# A nanobody against the Hexamita inflata NADPH oxidoreductase

The surface covered by this nanobody (VHH) centred on a β-strand of the NADPH oxidoreductase from Hexamita inflata. It also took in the loops at either end of that strand, a neighbouring helix and the start of the chain. All structures here were computed, and every statement about binding rests on a predicted score for the interface, not on a measurement.

The target, which may be one domain of the protein: MKTIIVLFHPAPDKSHRNALIQSHLQQLHNITYHIISQQPFDPIYEQTLLKQFDRIIFQYPLYNYNIPGIGKLYLDAVLDKKLFRNKWLRIIITTGQPRMFYKTKLIQTVFKSWECVSELCGFVFEDPFVLFGLQKESKIIELKKILKR

The starting nanobody: DVQLVESGGGLVQAGGSLRVSCAASGRTSNLLIMGWFRQAPGKEREFVAAITVDGSRTYYADSVKGRFTISRDSAKNTVYLQMNSLKPEDTAVYYCAASKVSDYLKLDKPSSYNYWGQGTQVTVSS

Residues are numbered sequentially along each chain, not by an antibody scheme. In the starting model, the binder's CDR3 ran along target Y33 to I35, pairing backbone to backbone. CDR1 lay against target K2, H29, N30 and T32, while CDR2 reached target D42 and Y45. Each variant was made from, and compared with, the best design so far, called the template.

## CDR2 and the helix around target Y45

T52Q, in CDR2, was inferior to the starting design by the score. The binder's threonine had rested against target Y45, and with the longer, more flexible glutamine the complex could not be modelled reliably, so the cause remained unclear.

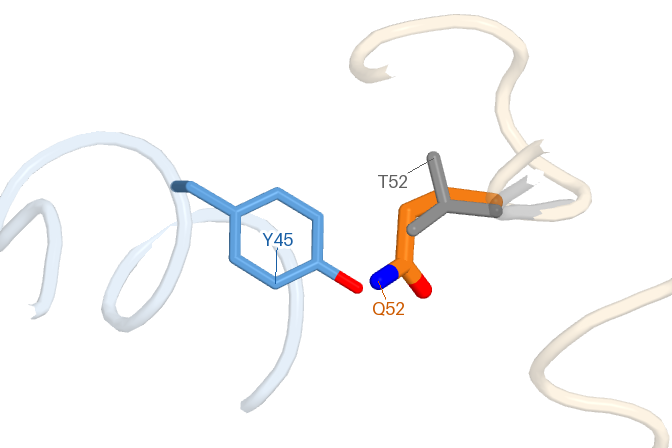
T52Q beside target Y45, with the old side chain in gray, the new one in orange and the target in blue. The close-ups each come from a single predicted structure, whose polar contacts are dashed; the text follows the consensus of the predictions, so the two can differ.

D54E left predicted binding about the same, and the template was kept. The binder's aspartate had lain against target Y45, whereas glutamate, one carbon longer, reached along the helix to target L49 and Q52. Bringing a charged side chain to this partly nonpolar patch gave no evident benefit.

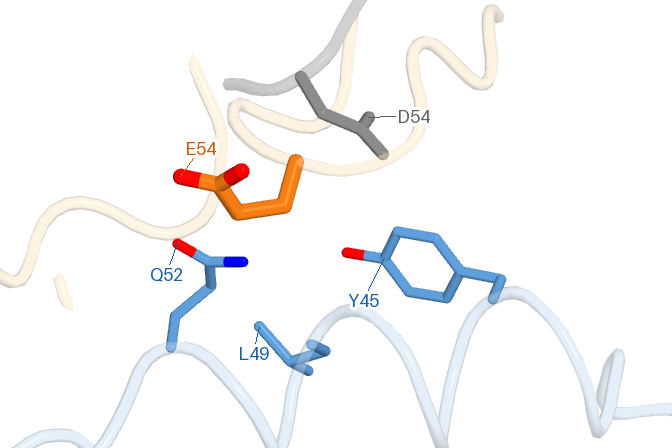
D54E with target Y45, L49 and Q52.

## The central strand and its flanks

The triple mutation L32F/Y104E/L105I was predicted to impair binding. In the template, binder L32 touched target T32, binder L105 touched target Q38, and binder Y104 lay over target H34 and I36 while hydrogen bonding to E46. The variant had no dependable placement. Replacing an aromatic hydrogen-bond donor with an acid near target E46 was a plausible cause, although the three mutations could not be separated.

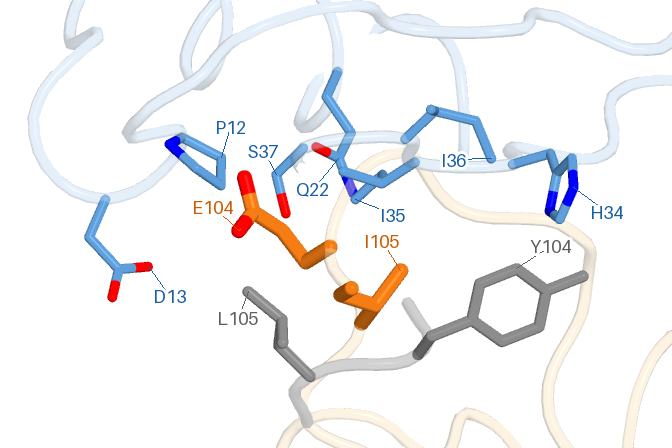
Y104E and L105I, with the variant laid onto the template's pose, near target H34, I35, I36 and S37.

By the score, D103G was inferior as well. Binder D103 had sat against target I35, directly after the stretch of CDR3 that paired with the strand, and the glycine variant could not be positioned with confidence. Glycine removes the side chain and frees the backbone, either of which might have unsettled the loop.

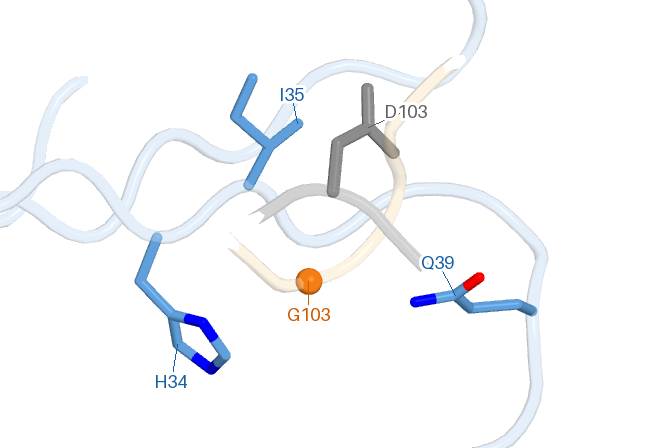
D103G with target H34, I35 and Q39.

Y104N was predicted to impair binding and yielded no trustworthy model of the complex. Asparagine can still form hydrogen bonds, but it was probably too small to cover target H34 and I36 and reach E46 as the binder's tyrosine had.

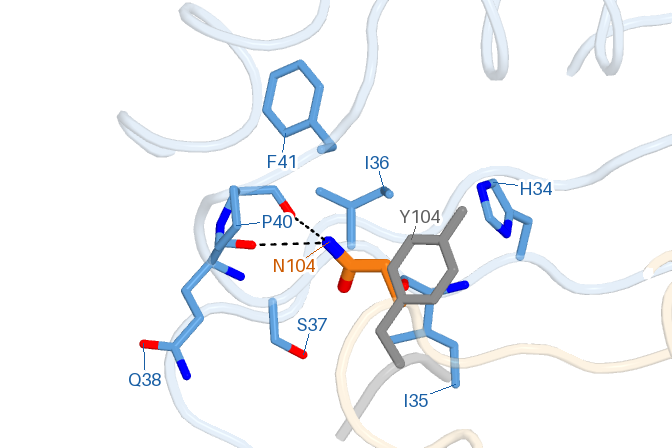
Y104N among target H34, I36, Q38 and F41.

T52Q/D54I/S102T was superior by the score and became the template. Binder Q52 stayed against target Y45. Binder I54 replaced the aspartate's packing on Y45 with a backbone hydrogen bond to it, and settled against target T48, L49 and Q52. Binder T102 kept the serine's backbone pairing with target Y33 and I35 and its hydrogen bond to H34, and binder Y104 gained a hydrogen bond to that same histidine.

Isoleucine may have suited the helix face better than either acid, and β-branched threonine generally favors an extended backbone. No single mutation could be credited, however. Notably, T52Q had been unfavorable alone but was accommodated in this company.

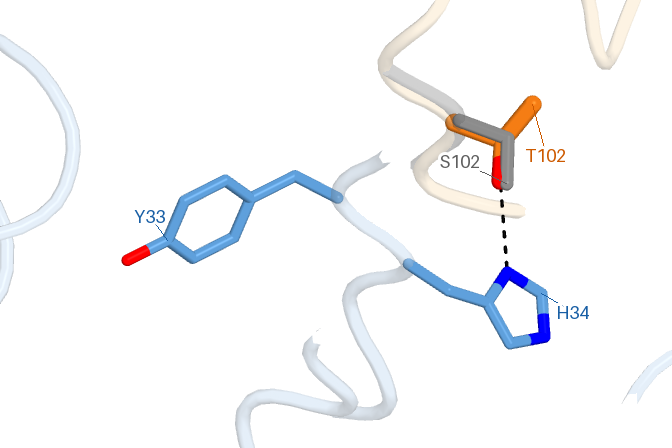
S102T beside target Y33 and H34.

R57N made no appreciable difference to the score and was not adopted here. Binder R57 had formed a salt bridge with target D42, while asparagine only grazed target Y45. The contact of binder I54 with target T48 and the salt bridge from binder K106 to target D13 also disappeared. The unchanged outcome suggested that these peripheral contacts contributed little.

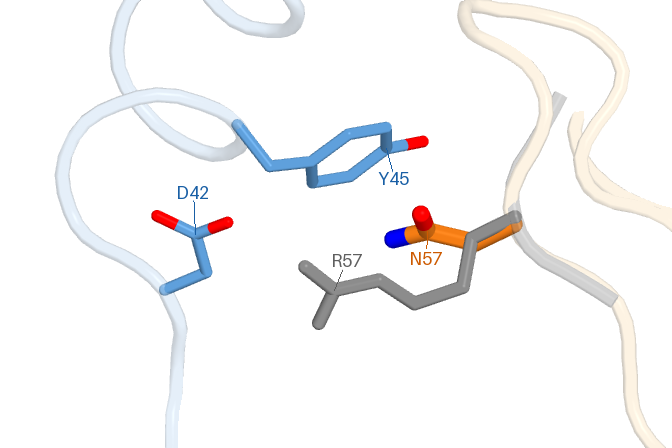
R57N with target D42 and Y45.

On this template, D103G was predicted to impair binding severely. The aspartate had again rested on target I35, and again no reliable complex emerged without it. The three adopted mutations had not made this side chain dispensable.

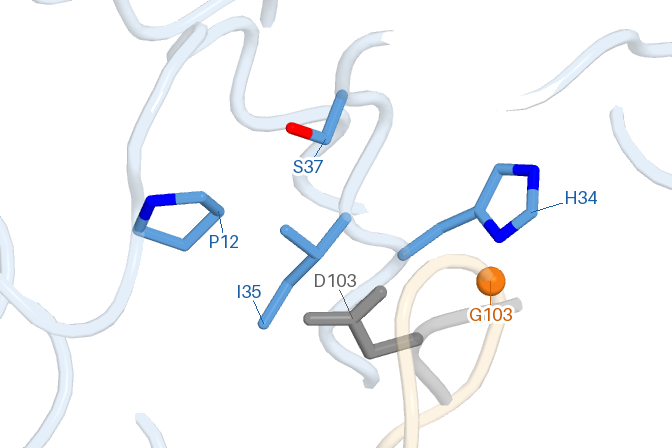
D103G with target P12, H34, I35 and S37.

L32I, in CDR1, was far superior by the score and was carried forward. The binder's leucine had touched only target T32, whereas isoleucine kept that contact and added target L49, bridging strand and helix. Elsewhere, binder N30 gained contact with target I31, binder V101 met target Q26, and binder K100 hydrogen bonded to the backbone of target H29. Binder Y104 lost its packing against target E46.

Leucine and isoleucine are equal in size and both nonpolar, so the gain probably came from shape. Branching closer to the backbone may have fitted the space between strand and helix and helped seat the neighbouring loops.

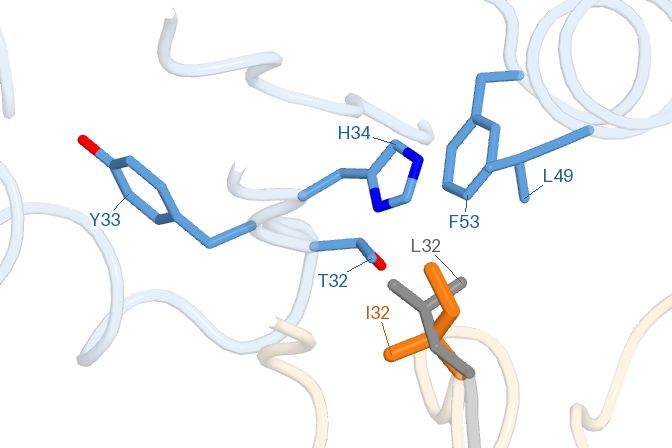
L32I among target T32, Y33, H34, L49 and F53.

R27I/S29D/T102H was far inferior to the new template by the score. Binder I27 still touched target H29 but lacked the arginine's hydrogen bond to it. Binder D29 kept the backbone hydrogen bond to target K2, and binder H102 retained both the pairing with target Y33 and I35 and the bond to H34. So modest a change in contacts did not explain so large a loss. The missing bond, the added acid or the bulkier ring against the strand could each have contributed.

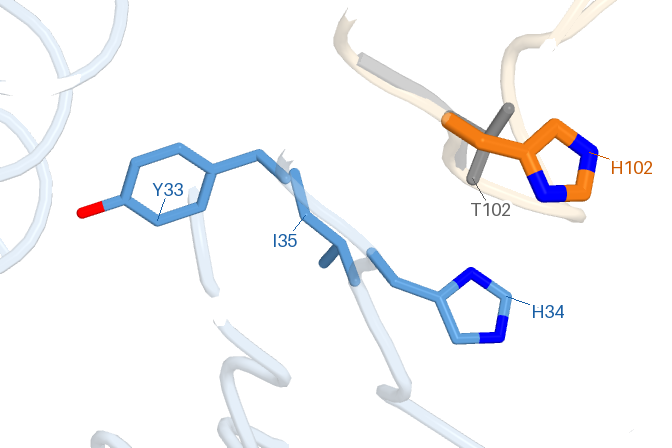
T102H against target Y33, H34 and I35.

D103Y was predicted to impair binding greatly. Where the binder's aspartate had fitted against target I35, the tyrosine variant had no credible placement. Since both removing and enlarging this side chain were unfavorable, the position may have depended on aspartate's compact size, its charge or its influence on the shape of the loop.

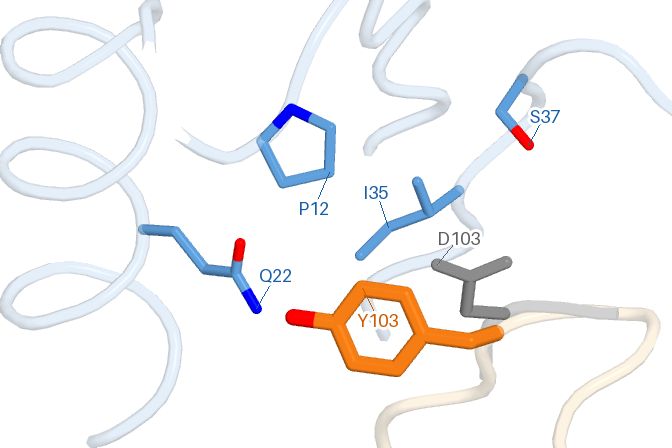
D103Y with target P12, Q22, I35 and S37.

## The edges of the site near target N30 and D42

N30Y, in CDR1, was inferior by the score. Binder N30 had hydrogen bonded to the backbone of target N30 and to target T32, while lying against target N30 and I31. Tyrosine kept only the main-chain bond to T32 and spread over target K2, H29 and N30. Binder K100 also shifted its hydrogen bond from the backbone of target H29 to that of L28. The ring's packing apparently did not repay the loss of the amide's hydrogen bonds.

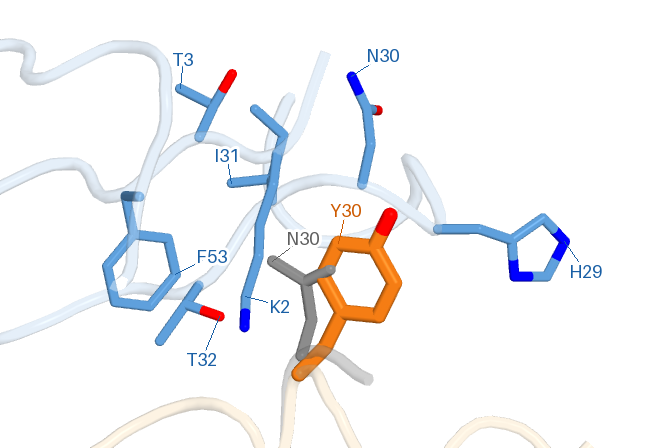
Binder N30Y with target K2, H29, N30, I31 and T32.

R57N, now in a template containing I32, was predicted to improve binding and was adopted. In this template the binder's arginine only brushed target D42, and the asparagine made similarly faint contact with target Y45. These contacts did not account for the gain. One possibility was that a long, charged side chain no longer paid its way once its salt bridge had gone, which would also fit the earlier neutral result.

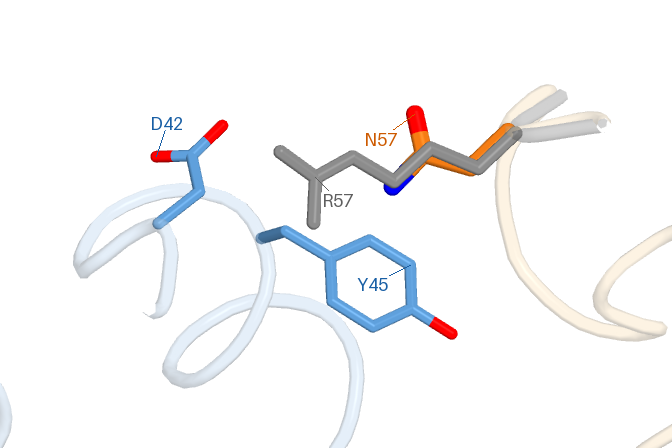
R57N near target D42 and Y45.

N30R/Y104E/L105V proved far inferior by the score, and its position on the target was uncertain. The mutations replaced binder N30, by then bonded to the backbones of target T3 and N30 as well as to T32, binder Y104, which engaged target H34, I36 and E46, and binder L105, which touched target Q38. The loss could not be apportioned, although other mutations at binder positions 30 and 104 had each been unfavorable alone.

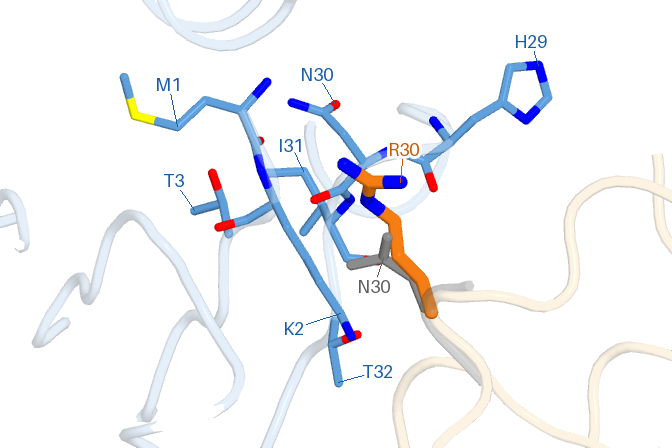
Binder N30R, with the variant laid onto the template's pose, near target K2, T3, N30, I31 and T32.

N30L was predicted to impair binding. The binder's leucine touched target K2 and N30 and kept the main-chain bond to T32, but could not reproduce the amide's bonds to target T3, N30 and T32. Binder D1 also lost its hold on target H29, and binder Q52 its hydrogen bond to target Y45, while binder K100 gained one to the backbone of target L28. Because leucine is close to asparagine in size, the result pointed to a need for polar groups here.

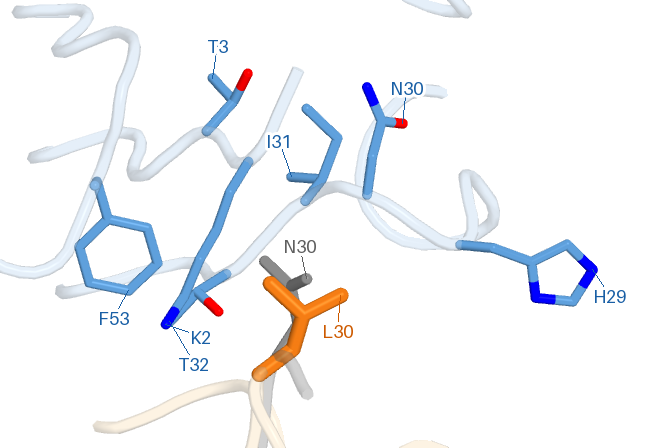
Binder N30L with target K2, T3, N30, I31 and T32.

## The two ends of the strand

D103G was far inferior by the score in this template too. This time the complex could be modelled, and the glycine made only glancing contact with target H34, I35 and Q39, in place of the aspartate's packing on I35. Binder Y104 left target H34, I36 and E46, moving to touch P12, hydrogen bond to D13 and pair with the backbone of I35. This suggested that binder D103 helped hold the neighbouring tyrosine in its site.

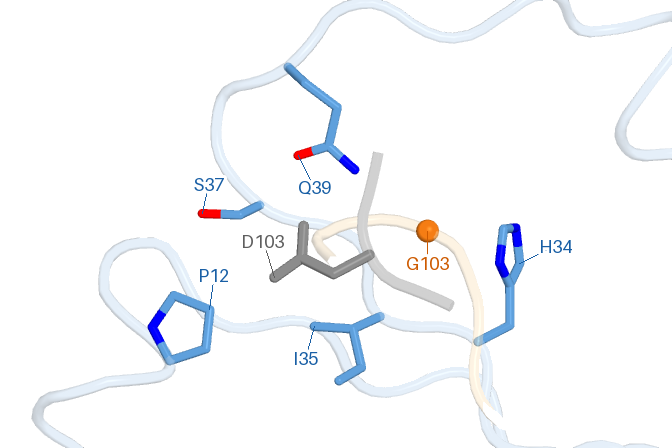
D103G among target P12, H34, I35, S37 and Q39.

N30Y, repeated with binder N57 in place, was predicted to impair binding sharply. Tyrosine again lay across target K2, H29 and N30 and kept the main-chain bond to T32, and binder K100 again bonded to the backbone of target L28. The asparagine's lost bonds now included the one to target T3, which might explain why the penalty was larger than before.

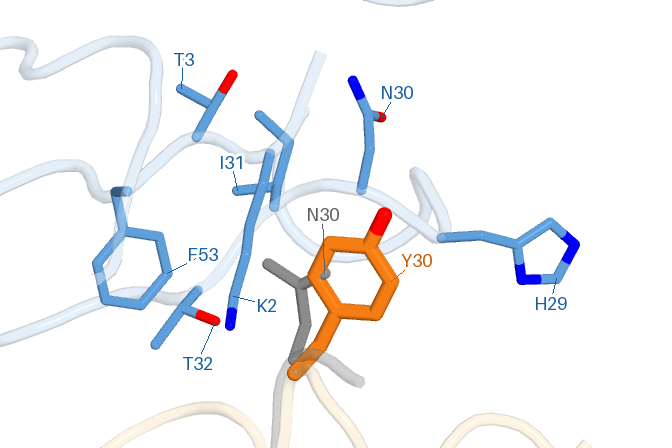
Binder N30Y with target K2, T3, H29, N30 and T32.

## The whole interface

The best design carried L32I/T52Q/D54I/R57N/S102T. It was far superior to the starting nanobody by the score, and its interface was predicted with confidence.

Its sequence: DVQLVESGGGLVQAGGSLRVSCAASGRTSNLIIMGWFRQAPGKEREFVAAIQVIGSNTYYADSVKGRFTISRDSAKNTVYLQMNSLKPEDTAVYYCAASKVTDYLKLDKPSSYNYWGQGTQVTVSS

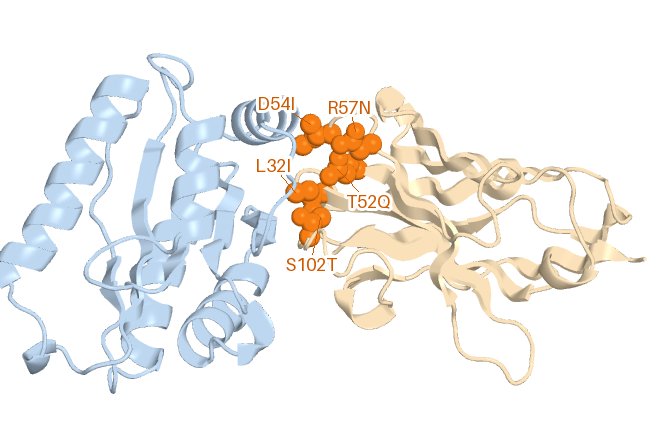
The whole final complex, with the target in pale blue, the binder in pale orange and the side chains that differ from the start as orange spheres.

The predictions favored a binder whose CDR3 paired with the target strand at Y33 and I35 through the backbones of K100 and a small hydroxyl residue at position 102. They favored aspartate at binder position 103 and tyrosine at 104, whose ring covered target H34 and I36 while it hydrogen bonded to E46. In CDR1, they favored asparagine at 30 for its hydrogen bonds to the target backbone, and isoleucine at 32 to span target T32 and L49, the largest gain from any single mutation.

On the helix, the preferred CDR2 placed glutamine at 52 against target Y45 and isoleucine at 54 against target L49 and Q52, though these were supported only as a set with binder T102. Asparagine at binder position 57 matched or bettered arginine depending on the template, so a salt bridge to target D42 appeared unnecessary.

The predictions argued against glycine or tyrosine at binder position 103, a small polar replacement for the ring at 104, and leucine or tyrosine at 30. Glutamate at 104, arginine at 30 and histidine at 102 appeared only in unfavorable combinations and remained suspect. Overall, the models favored keeping the polar contacts along the strand intact and fitting branched nonpolar side chains around target L49.